Reading a nanobody's grip on a Fido domain, edit by edit

The starting design is a nanobody, a single antibody domain, modelled against a Fido domain-containing protein from Pseudomonas. It sits with all three of its binding loops (CDR1, CDR2 and CDR3) facing a patch of the target built from helices and a nearby loop. Whether an edit helps or hurts binding is a computational prediction throughout, never checked by measurement, and the structures are modelled too. Residues are numbered by their place in the sequences shown, not by an antibody scheme.

Target, the Fido domain protein: MPARCKGLLYLSCEDLILINERLIKMKTPGEICGVLSQASLETAQQSIGLHRYFAQTEDVITLASVLFESLARNHPFHNANKRTAVVATSIFMLMNGYELTAPGDDLVEIAVAVVTHVVDRETLEDFLYHWHRPIDELEALGNDSLRRLIDRTMIG
Starting design, the nanobody: EVQLVESGGGLVQPGGSLRLSCAASGFTFSDAKMAWFRQAPGKEREGVSGINIKSGLTYYADSVKGRFTISSDNAKNTVYLQMNSLRPEDTAVYYCARGEKKSGSLLDPAYMEYWGKGTLVTVSS

Predicted complex (target, then binder):
Amino acid sequence: MPARCKGLLYLSCEDLILINERLIKMKTPGEICGVLSQASLETAQQSIGLHRYFAQTEDVITLASVLFESLARNHPFHNANKRTAVVATSIFMLMNGYELTAPGDDLVEIAVAVVTHVVDRETLEDFLYHWHRPIDELEALGNDSLRRLIDRTMIG
Amino acid sequence: EVQLVESGGGLVQPGGSLRLSCAASGFTFSDAKMAWFRQAPGKEREGVSGINIKSGLTYYADSVKGRFTISSDNAKNTVYLQMNSLRPEDTAVYYCARGEKKSGSLLDPAYMEYWGKGTLVTVSS
Repeated sequence: MPARCKGLLYLSCEDLILINERLIKMKTPGEICGVLSQASLETAQQSIGLHRYFAQTEDVITLASVLFESLARNHPFHNANKRTAVVATSIFMLMNGYELTAPGDDLVEIAVAVVTHVVDRETLEDFLYHWHRPIDELEALGNDSLRRLIDRTMIG
Repeated sequence: EVQLVESGGGLVQPGGSLRLSCAASGFTFSDAKMAWFRQAPGKEREGVSGINIKSGLTYYADSVKGRFTISSDNAKNTVYLQMNSLRPEDTAVYYCARGEKKSGSLLDPAYMEYWGKGTLVTVSS
């Protein structure tokens, strides 16, 4: 379940697992589902808080880029790691007041570029700045179940 | 000392093509963020296309996507804008710009630190 820490909402490891599970169930139900490396998952989940502390930043877009990179590169799941990185990042941004508006083809391309190290985190951050939009209904989103947010993100 | 010099503007008929060039000097080109903007009379300057030189990642305004292509020649410190299928609404002064080092959208003029003087493109029958 998402938890608030110092004014930001964070995704737990359980939340990330749910995102990966729903992705596979909804889009590719034949793929093996589950955590490949618990340590890699914990590292990816902790990456936001560590960067927030050491870089002394609370910029949601910067922190979203950290989450995206960590999930995409750490490979914590058997399958759908890139897709989980995209969806988890979209949900993290949405919970914290921003919609990720990038077209699906651009999201696929950037995810591959991050995994293959063609794009570094600073470039990913520029991409997220380009494709973000503030939203007006932060309070309503804070009350939605994670399952609803996942389904909403996958439709668009 | 930073210089951005645009060239290649001119008069062209609808459906035609032009290639703009931006020769850059006075900074490290290989990791720069470069963009083309345009300003029609009576309108605000708007982003057209951008490129992150290091990664090759490109951005396009919706109005030009599929018709315009941004590219670079790192050996010549030059950015290009290939403009195809030109329309009268593409008529504007086109500016080359270099982005700040901090993160931001390459199509947002607020993130551009240096500007060229511009080159006029006129698309008319």

The target's patch is partly acidic, with D120, E125 and D126, and partly aromatic, with F127, Y129 and H130. The binder's K33, in CDR1, forms a salt bridge with the target's D126, and K54, in CDR2, forms one with D120. Also in CDR2, L57 rests on F127, and Y59 lies against F127 and H130. In CDR3, S103 touches E125 and Y129 and hydrogen-bonds to D126, the backbone of G104 hydrogen-bonds to D126, S105 hydrogen-bonds to H130, and L107 leans on H130. In each problem below, a mutant is compared with the parent, the best design so far. The first parent is the starting design.

Problem: A mutant carries N52R and Y59N in CDR2 and G104R in CDR3. Does it outrank the parent?

Solution: No, it ranks far lower, and the parent stays. In the parent, N52 lightly touches the target's T123 and D126, Y59 covers F127 and H130, and G104 bonds to D126 through its backbone. The model finds no reliable placement for the mutant. Losing an aromatic ring at 59 may contribute, but three edits came together and none can be singled out.

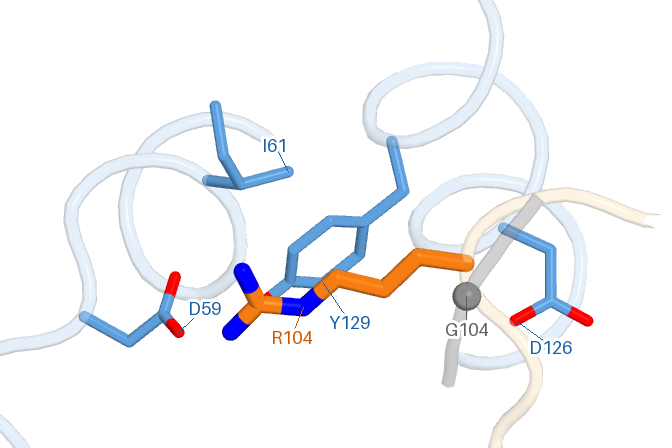
G104R laid onto the parent's pose, near the target's D59, I61, D126 and Y129, with the old side chain gray, the new one orange and target residues blue. These views use one predicted model apiece and draw its polar contacts as dashes; the discussion ignores those that don't recur across predictions.

Problem: The next mutant combines L57T and Y59H in CDR2 with S103Y in CDR3. Is it more likely to bind?

Solution: It is much less likely to bind, by the model, so the parent is kept. L57 and Y59 supply the contact with the target's F127, and S103 sits by E125, D126 and Y129. The mutant's own contacts cannot be read with confidence. Threonine is smaller and less greasy than leucine, which might weaken the hold on F127, though the edits' shares cannot be separated.

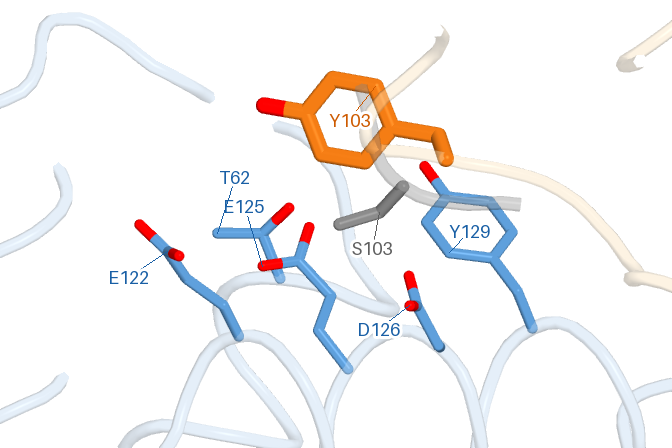
S103Y laid onto the parent's pose, with the target's T62, E122, E125, D126 and Y129.

Problem: A single edit, E100G, falls in CDR3. What does it do to the ranking?

Solution: The mutant ranks higher and becomes the new parent, so G100 is carried forward. Neither E100 nor G100 keeps a steady contact with the target, so the contacts don't explain the gain. One possible reason is charge: the edit removes a negative side chain from a loop that faces an acidic surface.

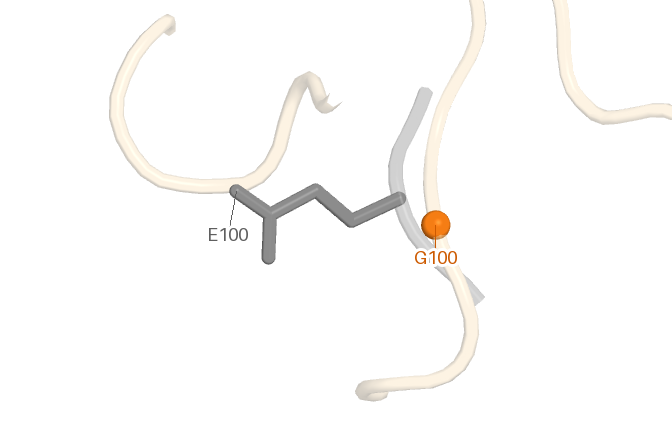
E100G in CDR3, where no target residue is close enough to be drawn.

Problem: Three edits arrive together on the new parent: K54R in CDR2, and S103L and A110S in CDR3. How does the complex fare?

Solution: The set is predicted to destabilize the complex strongly, and the parent is unchanged. Before the edits, K54 only grazes the target's D120, S103 bonds to D126 beside E125 and Y129, and A110 has no steady contact. No dependable interface emerges afterwards. K54R keeps its positive charge, so the greasy leucine in place of polar S103 looks the likelier burden, but that is not isolated here.

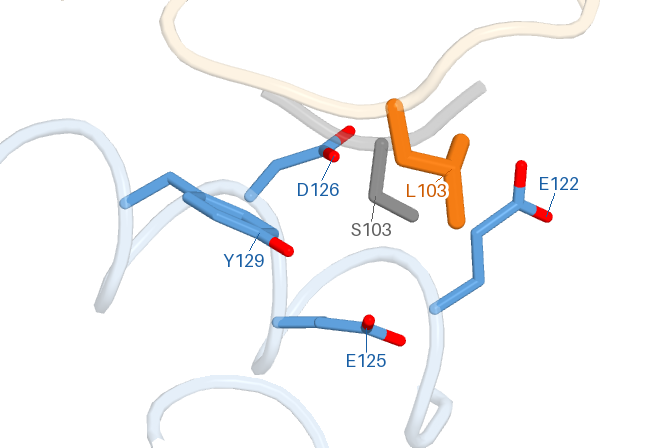
S103L laid onto the parent's pose, with the target's E122, E125, D126 and Y129.

Problem: What follows from Y59K in CDR2 together with G104N and L107I in CDR3?

Solution: Predicted affinity drops sharply, and the parent stands. Y59 had lain on F127 and H130 of the target, L107 on H130, and G104 had its backbone bond to D126. The model does not settle on an arrangement for the replacements. Lysine lacks tyrosine's aromatic ring, a plausible loss beside F127 and H130, yet the blame remains shared among the three.

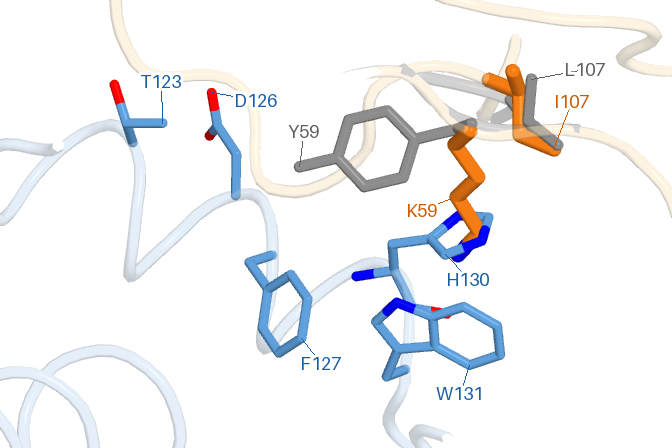
Y59K and L107I laid onto the parent's pose, with the target's T123, D126, F127, H130 and W131.

Problem: S103F, G104Y and L107Y place three aromatic side chains in CDR3. Does the mutant rank higher or lower?

Solution: Far lower, so nothing is carried forward. The parent's S103 and G104 are small residues next to the target's D126, while L107 touches H130. With the rings in place, the model is unsure how the loop would sit. Crowding from so much added bulk is a reasonable inference, though not one that identifies a single culprit.

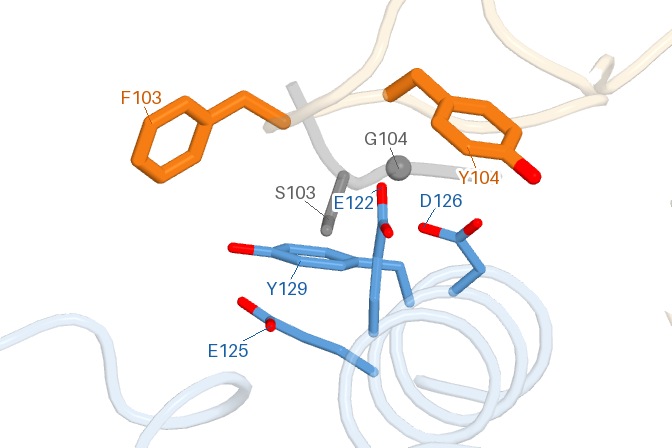
S103F and G104Y laid onto the parent's pose, with the target's E122, E125, D126 and Y129.

Problem: One mutant joins S55A and L57F in CDR2 to L106M in CDR3. Is it expected to be the stronger binder?

Solution: It is expected to be a weaker binder, and the parent remains. L57 rests on the target's F127, but F57 turns up against E109 and I110 instead. A55 now sits on V119, where S55 had only brushed V118, V119 and T123. M106 keeps a faint touch on D126, less than L106 had, and K33 gains contact with E122. The larger ring at 57 may not fit where leucine did, but the three edits are not separated.

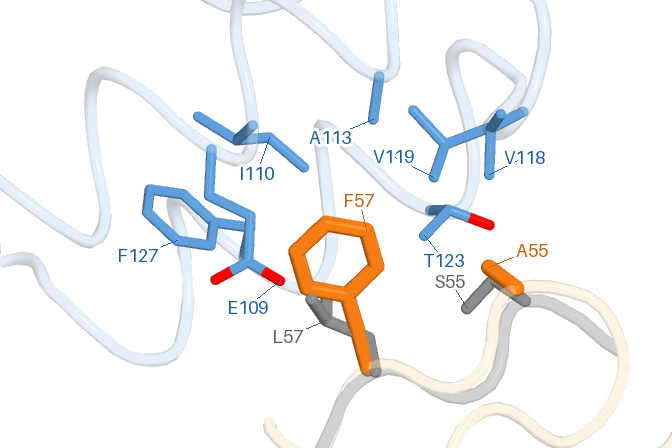
S55A and L57F, with the target's E109, I110, A113, V118, V119, T123 and F127.

Problem: Now L57M, in CDR2, stands alone. Does methionine serve as well as leucine?

Solution: Not by this prediction: the mutant ranks lower and the parent is retained. L57 had contacted the target's F127, whereas M57 contacts I110 and T123, and K33 picks up E122. Both side chains are greasy, so the difference probably lies in shape, with the longer, more flexible methionine losing the place against F127.

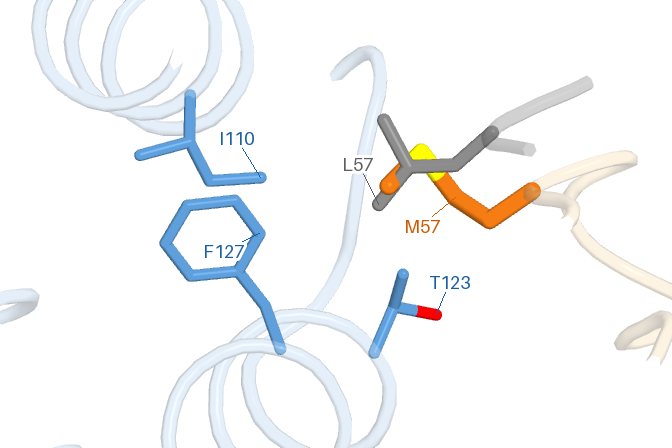
L57M, with the target's I110, T123 and F127.

Problem: N52L and Y59L in CDR2 are paired with S103Q in CDR3. What is the outcome?

Solution: The mutant is far less likely to bind, by the model, and the parent holds its place. In this parent, N52 hydrogen-bonds to the target's T123, Y59 covers F127 and H130, and S103 bonds to D126. No trustworthy contacts replace these. Leucine cannot make a side-chain hydrogen bond, which may matter at 52 and 59, but the edits were not tested apart.

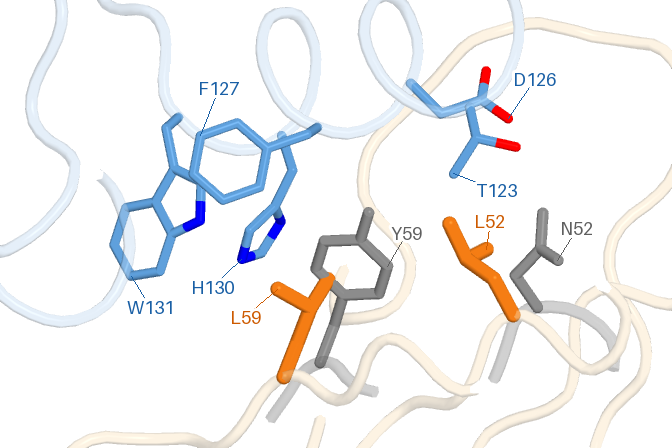
N52L and Y59L, with the target's T123, D126, F127, H130 and W131.

Problem: G104N is the only edit, in CDR3. Can asparagine stand in for glycine?

Solution: The swap is predicted to destabilize the complex by a large margin, so G104 stays in the parent. The backbone bond from position 104 to the target's D126 survives. What goes is next door: S105 loses its hydrogen bond and contact with H130, while S103 gains a bond to the backbone of E122. Glycine has no side chain, so even a modest one here may push the loop out of place.

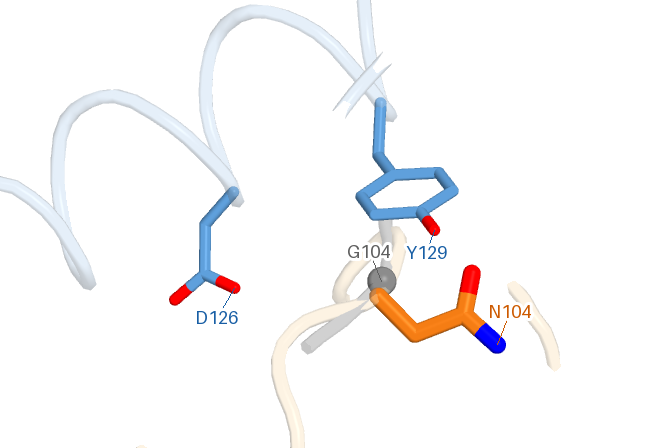
G104N, with the target's D126 and Y129.

Problem: A mutant bears N52H and I53V in CDR2 and S103G in CDR3. How does it compare?

Solution: Its predicted affinity increases, and it becomes the new parent with H52, V53 and G103 carried forward. N52's hydrogen bond to the target's T123 gives way to H52 lying on T123 and D126. Position 53 has no steady contact before or after. G103 only grazes E125, D126 and Y129, giving up the serine's bond to D126, and Y59 gains a bond to the backbone of F127. Histidine's larger ring may give 52 more surface to share, but the credit belongs to the set.

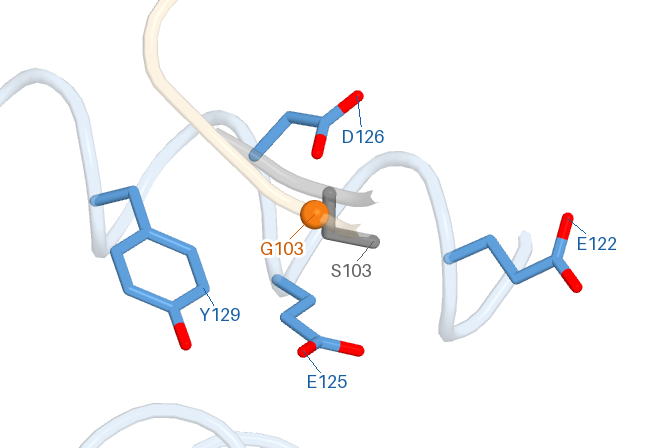
S103G, with the target's E122, E125, D126 and Y129.

Problem: Y59W swaps one aromatic residue for another in CDR2. Does the new parent tolerate it?

Solution: No, the mutant ranks far lower, and Y59 is kept. W59 still covers the target's F127 and H130 and adds D126. Elsewhere H52 bonds to T123, K54 forms a salt bridge with D120, and L57 reaches T123, while S55 leaves V118. Yet Y59's bond to the backbone of F127 is gone. Tryptophan is bulkier and lacks tyrosine's hydroxyl, a likely part of the cost.

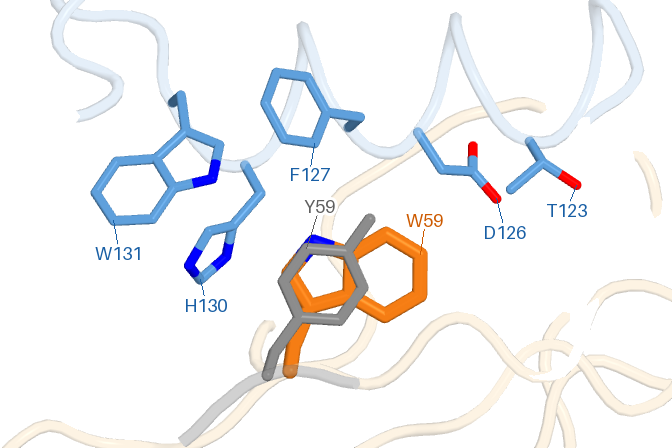
Y59W, with the target's T123, D126, F127, H130 and W131.

Problem: What happens when L57K puts a positive charge in CDR2?

Solution: The mutant is expected to be a weaker binder, leaving the parent as it was. K57 still touches the target's F127 and adds T123. K33 gains a salt bridge with E122, and S55 shifts from V118 to V119. A charged side chain is a poorer partner than leucine for the greasy ring of F127, which may outweigh these gains.

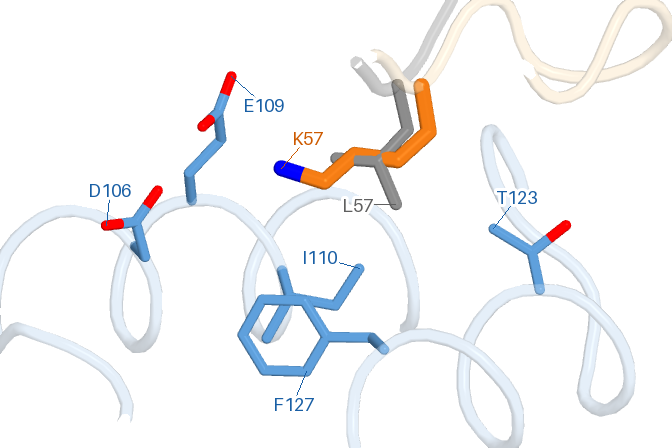
L57K, with the target's D106, E109, I110, T123 and F127.

Problem: L106F enlarges a greasy side chain in CDR3. Is the complex stabilized?

Solution: The model predicts that it is destabilized, and L106 remains in the parent. L106 rests on the target's D126, whereas F106 moves to H130 and bonds to it through its backbone. K54 gains salt bridges with D120 and E122, and S55 trades V118 for T123. Against that, G104 loses its backbone bond to D126 and Y59 its bond to F127. The bulkier ring may have forced this rearrangement.

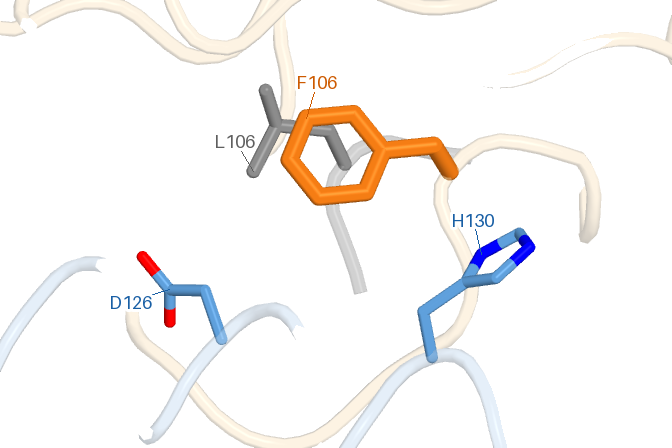
L106F, with the target's D126 and H130.

Problem: G103L tests the parent's glycine in CDR3 by itself. Does more contact bring a better rank?

Solution: It does not; the mutant falls far below the parent, which keeps G103. L103 rests firmly on the target's E125 and Y129, where G103 had only grazed them and D126. In exchange, L106 loses its contact with D126. Leucine's bulk probably crowds this spot.

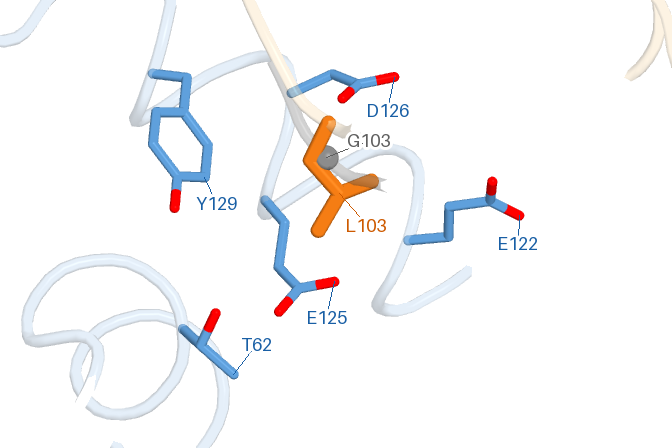
G103L, with the target's T62, E122, E125, D126 and Y129.

Problem: H52R places arginine in CDR2, near acidic target residues. Does the charge help?

Solution: Not in the prediction, where affinity decreases greatly and H52 stays. H52 lies on the target's T123 and D126, but the model gives no firm position for R52. The contacts therefore don't explain the drop; arginine's length and flexibility may offset any attraction between charges.

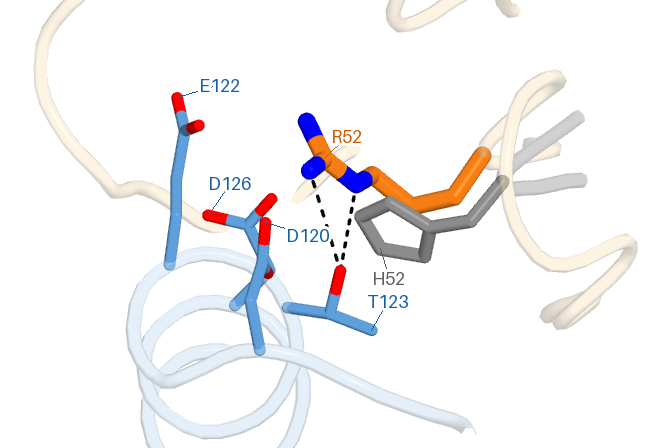
H52R, with the target's D120, E122, T123 and D126.

The overall best is the parent that emerged from N52H, I53V and S103G, which also carries the earlier E100G. It ranks far above the starting design, by prediction.

Final design: EVQLVESGGGLVQPGGSLRLSCAASGFTFSDAKMAWFRQAPGKEREGVSGIHVKSGLTYYADSVKGRFTISSDNAKNTVYLQMNSLRPEDTAVYYCARGGKKGGSLLDPAYMEYWGKGTLVTVSS

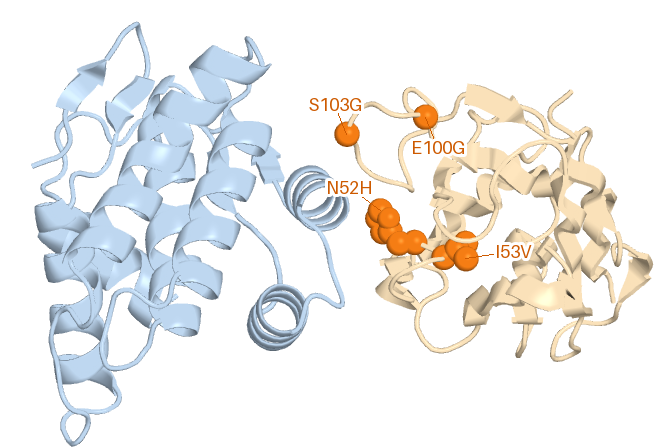
The whole final complex, with the target pale blue, the binder pale orange and the side chains that differ from the start shown as orange spheres.

What does this target want from a binder? The predictions favor a positive charge at K33 to meet the target's D126, though that residue was never edited. At 59 they favor tyrosine, which covers F127 and H130 and bonds to the backbone of F127. Tryptophan alone ranks far lower, and asparagine, histidine, lysine and leucine all appear in failing sets. At 57 they favor leucine against F127: methionine and lysine each rank lower alone, while threonine and phenylalanine were tried only in company.

Position 52 favors histidine on T123 and D126, clearly over arginine; its advantage over asparagine rests on a combined mutant. In CDR3, 104 favors glycine, since asparagine alone is costly, and 103 favors a very small residue, since leucine alone is costly and larger residues fare badly in sets. Leucine suits 106 better than phenylalanine. S105 and L107 both meet H130, but S105 was never edited and L107 never tested alone. At 100, glycine is favored over glutamate, for reasons the contacts don't show.

What to avoid, then, is bulk at 103 and 104, and charge at 57. Nor should added contacts be taken as proof of a better binder: Y59W and G103L both gain some and still rank far lower.